How does a binder grip a surface that mixes exposed charges with oily side chains? Covering the oily parts can pay, but every polar group buried along the way gives up water and needs a new partner. This is the problem posed by a site on an MBL fold metallo-hydrolase from Alistipes, where loops and neighbouring helices present acidic, basic and aromatic residues close together.

The target sequence, possibly one domain of the protein, is: MKLHVISSSSAGNCYVLESEASALVIECGASPETMFARTGIDARKFVGAVVTHEHGDHAAHIGKYADRAIDVYASRGTLAACHIDKAYRAHALRPMQSVTVGDFVVRAFDVKHDAAEPFGYIIEHEECGKVLFATDTHFIRYNFKSLRLNHILIEANYSQEELDDNIARGAMNPAQAARVRTSHLSIDAACDMVKANETAELSTVVLLHLSNANSLADAFAAQMRKTARFARVFVADKGLIVELNKSEI

The starting binder, a nanobody, is: QVQLQESGGGLVQPGGSLRLSCAASGLTDDIYLMGWFRQAPGKEREFVAMILLGSGTADYADSVKGRFTISRDNGKNTVYLQMDSLKPEDTAVYYCAADDGSGPVPIDSTEGHSWGQGTQVTVSS

Here is the predicted structure of the unmutated complex.
């Protein structure tokens, strides 16, 4: 299983899970054309796309994926906000509902964000095991330790230290900073979640959606490496490819 | 197993304040988050506030934002709920909750986490 990072920023989010036989898109923040060009994956391999919420950096191209015969999966609220809820290639999920998408099993869970009905996802495949995907929330109210996750793809948008430094420099006002804290995971909150869900099966952590202004990629990776006892830690950047395998013996 | 002990409930006049405490004991090493929920007579249990024990990141129900503050004591598995500007509609049994890692369920589910016995808060003149 390969994770392709097309983009992971406020300008757009798009990721691809590629198995030998199939591929699943995560977020429609990059066009299908950009995604195909960067991955080189045969369009016939794509079995679907999952989208967390309607904000443009996650969903701007959702209709184009459907037009390319890639079925889209999201909450009913997200699909309605994207004006695609009546398309036959759009599929509404409920919280904690599992659906089969090709050879992937996808389970949605609710998160808190300033959006109509935002989701995170648990994605399962024979090649990689269980993948948690969560972005654009300040708080995850689930504990998934019993699932024995293999990979965690989680937002680490800011640190409080960098946010405070930017306020002190006048680069950010207190109202902007308050919105960041209520809309995104800090690196400390991401570390809390990884620590609570860690088992010997956890082999990979990928930090997502780092703020250009409020993050330090190397420092965030170092902090997560101190937290994650078994996992390799990566920072999602344009063009990154990570192999996602089950814990190997 | 996690055991939760609430304290600080009581009778208070409208506009008054109370501070609730919840101490966790037993198998506490894996507690990720703790929270407060409340149940008024004849109503479903509802979310009030939650906190991540590591970072101190907090979340609140809209009905209590600006009036209630959740906090934690580092080095103890204890959370506090400071309740200011209390209203008659805040009258309820307040339950402390902690995640126990037993399943992929939200903290406000009775199947996947630990609950305290509850403490009564009554706001009346």
């Amino acid at each position: 299983m390969k994770l392709h990072v097309i983009s992971s920023s406020s300008a757009g989010n798009c990721y691809v899970l590629e198995s030998e036989a199939s591929a699943l898109v995560i977020e429609c923040g990059a066009s299908p054309e950009t995604m195909f060009a960067r991955t080189g994956i045969d369009a016939r391999k794509f079995v679907g796309a999952v989208v967390t919420h309607e904000h443009g950096d996650h969903a701007a191209h959702i209709g184009k994926y459907a037009d390319r015969a890639i079925d889209v999966y999201a909450s009913r609220g997200t699909l309605a906000a994207c004006h695609i809820d009546k398309a036959y290639r759009a599929h509404a999920l409920r919280p904690m509902q599992s659906v089969t998408v090709g050879d992937f099993v996808v389970r949605a869970f609710d998160v808190k964000h300033d959006a109509a009905e935002p989701f995170g996802y648990i994605i399962e495949h024979e090649e990689c095991g269980k993948v948690l995907f969560a972005t654009d929330t300040h708080f995850i109210r689930y504990n998934f330790k019993s699932l024995r996750l293999n990979h965690i793809l989680i937002e680490a948008n800011y640190s409080q230290e960098e946010l405070d430094d930017n306020i002190a420099r006048g680069a950010m006002n207190p109202a902007q900073a308050a919105r960041v804290r209520t809309s995104h995971l800090s690196i400390d909150a991401a570390c809390d979640m990884v620590k609570a869900n860690e088992t010997a099966e956890l082999s990979t952590v990928v930090l997502l959606h780092l703020s250009n202004a409020n993050s330090l990629a190397d420092a965030f990776a170092a902090q997560m490496r101190k937290t994650a006892r078994f996992a390799r830690v990566f920072v999602a950047d344009k063009g990154l490819i990570v192999e996602l395998n089950k814990s190997e013996i | 197993q996690v055991q939760l002990q609430e304290s600080g409930g009581g009778l208070v006049q409208p506009g008054g304040s109370l501070r609730l405490s919840c101490a966790a004991s037993g198998l506490t090493d894996d507690i990720y988050l703790m929270g407060w929920f409340r149940q008024a007579p004849g109503k479903e249990r509802e979310f009030v506030a939650m906190i991540l024990l590591g970072s101190g990141t907090a979340d609140y129900a809209d009905s209590v934002k600006g009036r209630f503050t959740i906090s934690r004591d580092n080095g103890k598995n204890t959370v506090y709920l400071q309740m200011d500007s209390l209203k008659p509609e805040d009258t309820a049994v307040y339950y402390c909750a902690a995640d126990d890692g037993s399943g992929p369920v939200p903290i406000d589910s009775t199947e996947g986490h630990s609950w305290g016995q509850g403490t009564q808060v009554t706001v009346s003149s």

Residues are numbered sequentially along each chain, not by an antibody scheme. All structures and binding effects here, however believable, are computed predictions rather than measurements. Each mutant is compared with the parent, meaning the best design so far.

What does Y32R do in the binder's CDR1? Tyr32 hydrogen-bonds to the backbone of target Ile140 and rests against Asp192, Met193 and Ala196 on a helix.

Result: The mutant underperforms in silico, and the parent stays. Arg32 lies against Ala196 and Lys195, close to the lysine's positive charge. Repulsion, along with the loss of the ring's packing and hydrogen bond, probably explains the decline.

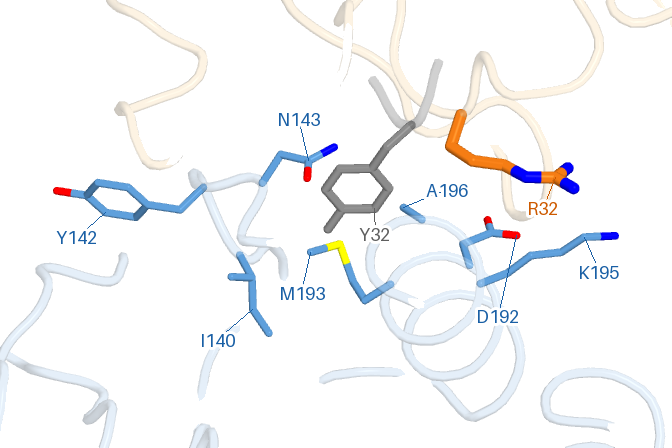
Y32R near target Ile140, Asp192, Met193, Lys195 and Ala196, with the old side chain gray, the new one orange and target residues blue. Here and below, any dashes link polar atoms that lie close in one sampled model; a bond that most other predictions lack is treated as absent in the text.

What happens with A58P in CDR2? Ala58 only grazes target His138.

Result: Predicted affinity is essentially unchanged, so alanine remains. Pro58 brushes His138 and Phe139, apparently too lightly to matter.

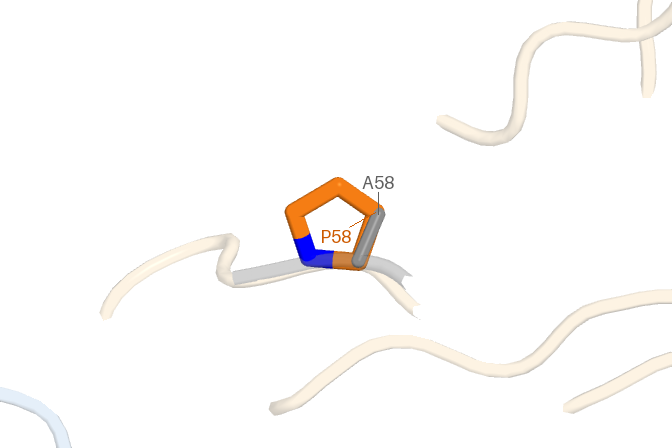
A58P, with no target residue near enough to be drawn.

How does a larger, aromatic side chain fare in L52Y? Leu52, in CDR2, sits against target Phe139 and Ala189.

Result: This replacement is predicted to stabilize the complex, and the mutant becomes the parent. Tyr52 keeps the Phe139 contact and reaches Asp192 and Met193, probably filling the space between loop and helix more fully. Elsewhere, binder Thr57 meets Ala189, Ile107 meets Phe139, and Asp59 gains a salt bridge to Arg141.

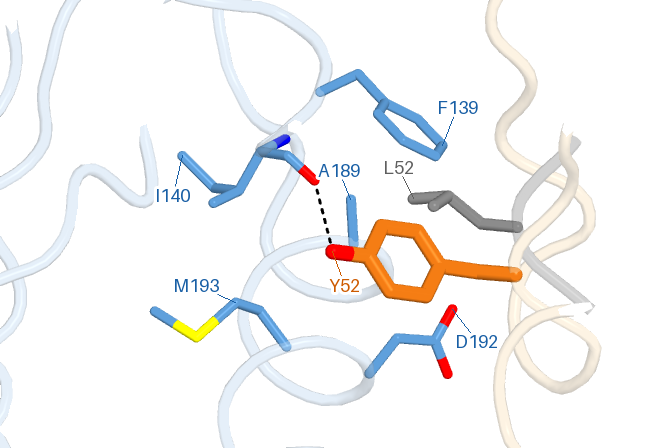
L52Y among target Phe139, Ala189, Asp192 and Met193.

Does the length of an acid matter, as in D59E? Asp59 of CDR2 forms salt bridges with target Lys112 and Arg141 and leans on Phe139.

Result: The two designs perform about equally in silico, and aspartate is kept. Glu59 retains Lys112 and Phe139 but trades the Arg141 bridge for a hydrogen bond to His138, seemingly an even exchange.

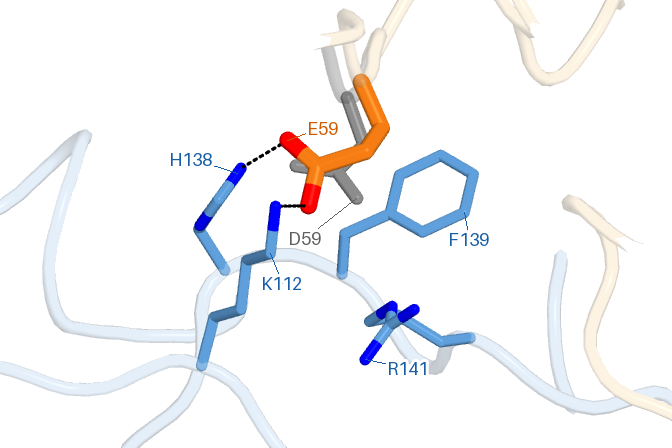
D59E beside target Lys112, His138, Phe139 and Arg141.

What follows from M50P, at the start of CDR2? In the parent, Met50 contacts target Phe139.

Result: Proline is predicted to be tolerated, without an advantage, and is not adopted. It still touches Phe139, while binder Phe47 comes to rest on Arg141. Methionine's long side chain appears dispensable for this contact.

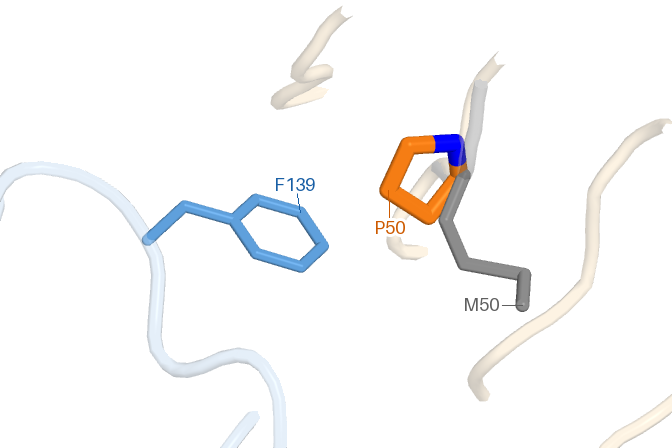
M50P next to target Phe139.

What if CDR3 acquires a side chain through G101N? Gly101 makes only glancing contact with target Asn143, Lys145 and Ser146.

Result: Predicted affinity increases, and Asn101 is carried forward. Its amide hydrogen-bonds to Asn143, and the residue lies against Lys145. A neutral group that can both donate and accept hydrogen bonds plausibly suits this polar patch, which glycine left largely unused.

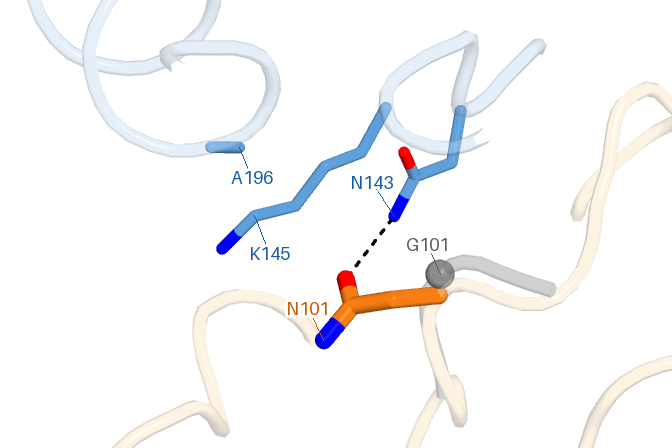
G101N with target Asn143, Lys145 and Ala196.

Can the target tell two isomers apart in I107L? Ile107, in CDR3, shares a backbone-to-backbone hydrogen bond with target Arg141 and nestles against Phe139, Arg141 and Tyr142.

Result: The mutant is expected to be a stronger binder and takes over as parent. Leu107 keeps the backbone bond and the contacts with Arg141 and Tyr142, but leaves Phe139, which binder Thr57 now touches. Moving the branch away from the backbone may ease the fit, though the contacts alone do not explain the gain.

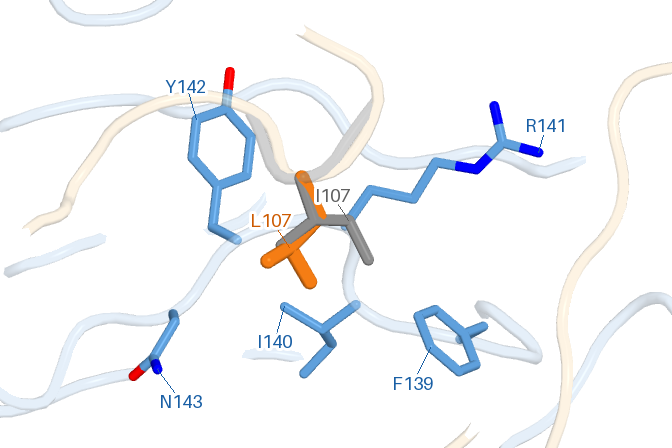
I107L along the target loop from Phe139 to Asn143.

What about a charge at the same position, L107R? Leu107 holds the backbone bond to target Arg141 and lies against that residue and Tyr142.

Result: The replacement is predicted to be damaging, so leucine stays. Arg107 preserves those interactions, reaches Asn143 and hydrogen-bonds to the Tyr142 backbone. Binder Asp59 gains a salt bridge to Lys112, although Tyr60 loses a backbone hydrogen bond to Arg141. Crowding a positive group beside Arg141 and stripping away its water may cost more than the new contacts return.

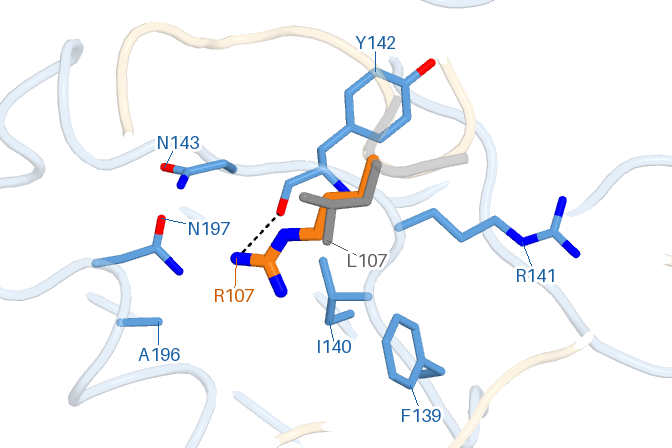
L107R with target Phe139 through Asn143, Ala196 and Asn197.

How do S55R and D108T act together? Ser55 of CDR2 touches target Asp188 and hydrogen-bonds to Asp192 through both side chain and backbone. Asp108 of CDR3 forms a salt bridge with target Arg141.

Result: The double mutant outperforms its parent in silico, and both replacements are kept. Arg55 retains the backbone bond, forms a salt bridge with Asp188 and extends along Asp192 and Gln223. Thr108 rests on Arg141 without the former charge pairing. Binder Gly56 adds a backbone hydrogen bond to Asp192, while Tyr32 meets Lys145 and Leu33 meets Asn143. Broader coverage of the helices may help, but neither replacement can be credited alone.

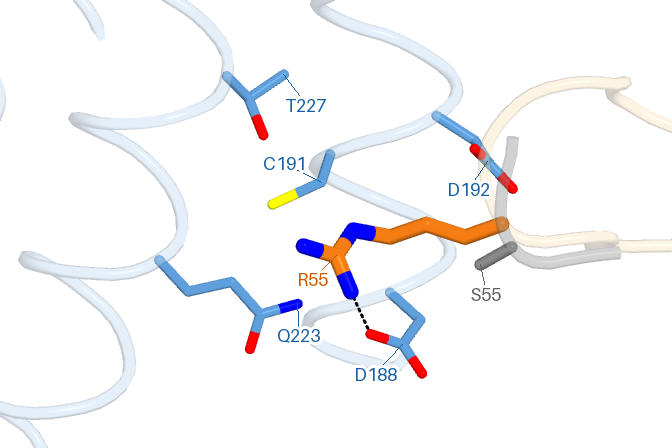
S55R facing target Asp188, Cys191, Asp192, Gln223 and Thr227.

What comes of removing a CDR1 side chain with D30G? Asp30, salt-bridged to target Lys145 in the starting design, now only skims it.

Result: Predicted affinity holds about level, and the parent is retained. Gly30 has no lasting contact with the target. Binder Leu33 loses touch with Asn143, and Lys65 no longer sits near the like-charged Lys112. The acid probably contributes little in this parent.

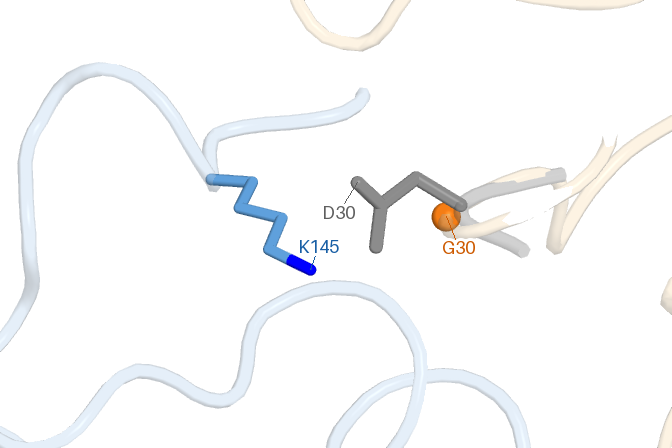
D30G near target Lys145.

What does swapping charge for a ring do in R55Y? Arg55 pairs with target Asp188, lies along Asp192 and Gln223, and bonds to Asp192 through its backbone.

Result: The mutant is expected to bind about as well, so arginine stays. Tyr55 keeps the packing and backbone bond, adds contact with Cys191 and hydrogen-bonds to Gln223, while binder Met50 touches Phe139. The salt bridge thus seems replaceable by other interactions.

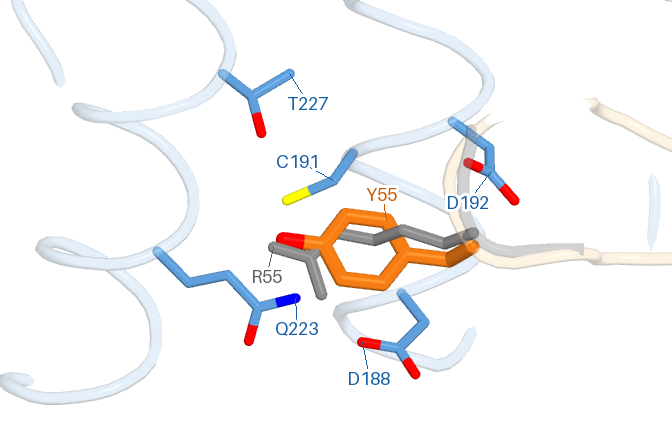
R55Y with target Asp188, Cys191, Asp192, Gln223 and Thr227.

And what of a ring in place of an acid, D59Y? Asp59 currently hydrogen-bonds to target His138, touches Phe139 and forms a salt bridge with Arg141.

Result: The replacement is predicted to be neutral and is set aside. Tyr59 spreads across Lys112, His138, Phe139 and Arg141, while binder Tyr60 and Thr108 lose their interactions with Arg141. Wider packing may roughly offset these losses and the missing polar bonds.

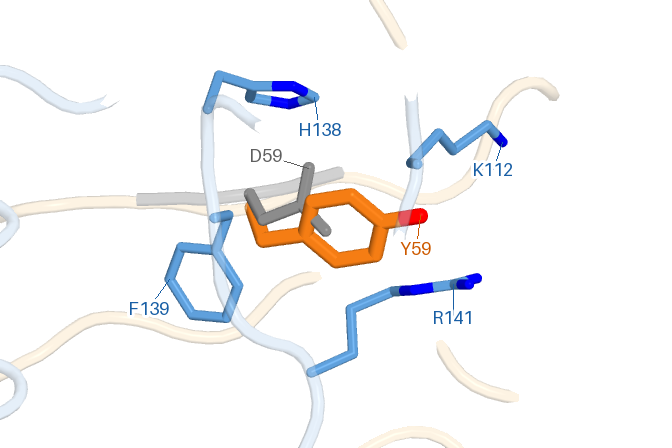
D59Y among target Lys112, His138, Phe139 and Arg141.

Does adding a small hydroxyl side chain matter in G54S? Gly54, in CDR2, has only faint contact with target Asp192.

Result: The predicted stability of the complex hardly moves, and glycine remains. Ser54 touches Lys195 without forming a hydrogen bond, which apparently adds little.

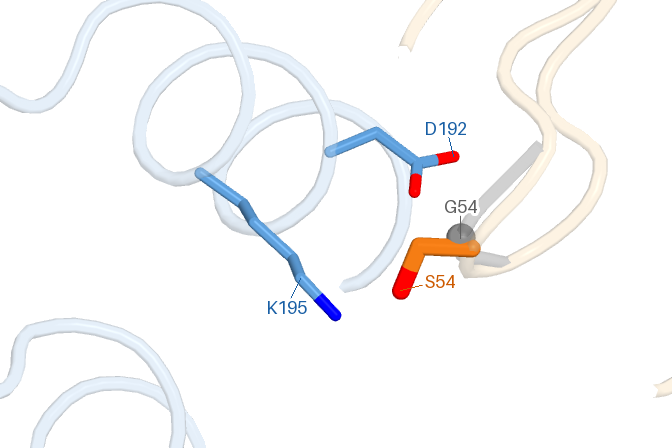
G54S beside target Asp192 and Lys195.

What is the joint effect of R55K and V105I? Arg55 has its salt bridge to target Asp188, its backbone bond to Asp192 and its reach to Gln223. Val105, in CDR3, scarcely meets target Arg141 and Tyr142.

Result: This mutant matches the parent in silico, and neither replacement is adopted. Lys55 keeps the backbone bond and still lies on Asp188 and Asp192, but loses the salt bridge and the Gln223 contact. Ile105 remains peripheral, now also grazing Asn143. This again suggests that the bridge is optional, although the two effects cannot be separated.

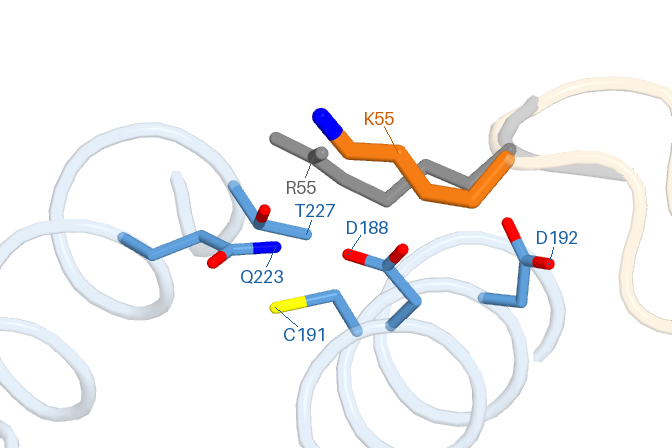
R55K with target Asp188, Cys191, Asp192, Gln223 and Thr227.

The best design overall carries L52Y, S55R, G101N, I107L and D108T. It is predicted to be a far stronger binder than the starting nanobody, and its interface is modelled with confidence.

Its sequence is: QVQLQESGGGLVQPGGSLRLSCAASGLTDDIYLMGWFRQAPGKEREFVAMIYLGRGTADYADSVKGRFTISRDNGKNTVYLQMDSLKPEDTAVYYCAADDNSGPVPLTSTEGHSWGQGTQVTVSS

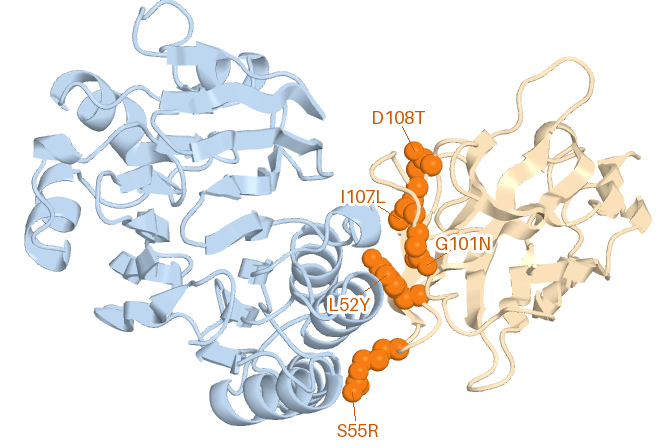
The whole final complex, with the target pale blue, the binder pale orange and side chains that differ from the start as orange spheres.

So what does this target want? The predictions favor a binder that holds both the loop from His138 to Phe144 and the helix from Asp188 to Ala196. Between them, they favor an aromatic residue at binder position 52, covering Phe139 and Met193, with the backbones of binder residues 55 to 57 bonding to Asp192. Along the loop, they favor leucine at 107, backbone-paired with Arg141, and a neutral amide at 101, joining binder Asp99 in bonding to Asn143. Binder Pro104 lies against Met96, Phe144 and Leu147, and Pro106 against Tyr142, though neither proline is varied here.

Position 55 accepts arginine, tyrosine or, in a double mutant, lysine, all long enough to lie along the helix. Position 59 accepts either acid or tyrosine, and the replacements at 30, 50, 54 and 58 make little predicted difference. The predictions disfavor arginine in place of Tyr32, near target Lys195, and in place of Leu107, beside target Arg141. They favor well-fitted neutral side chains at these basic spots, where even an extra hydrogen bond may not repay a misplaced charge.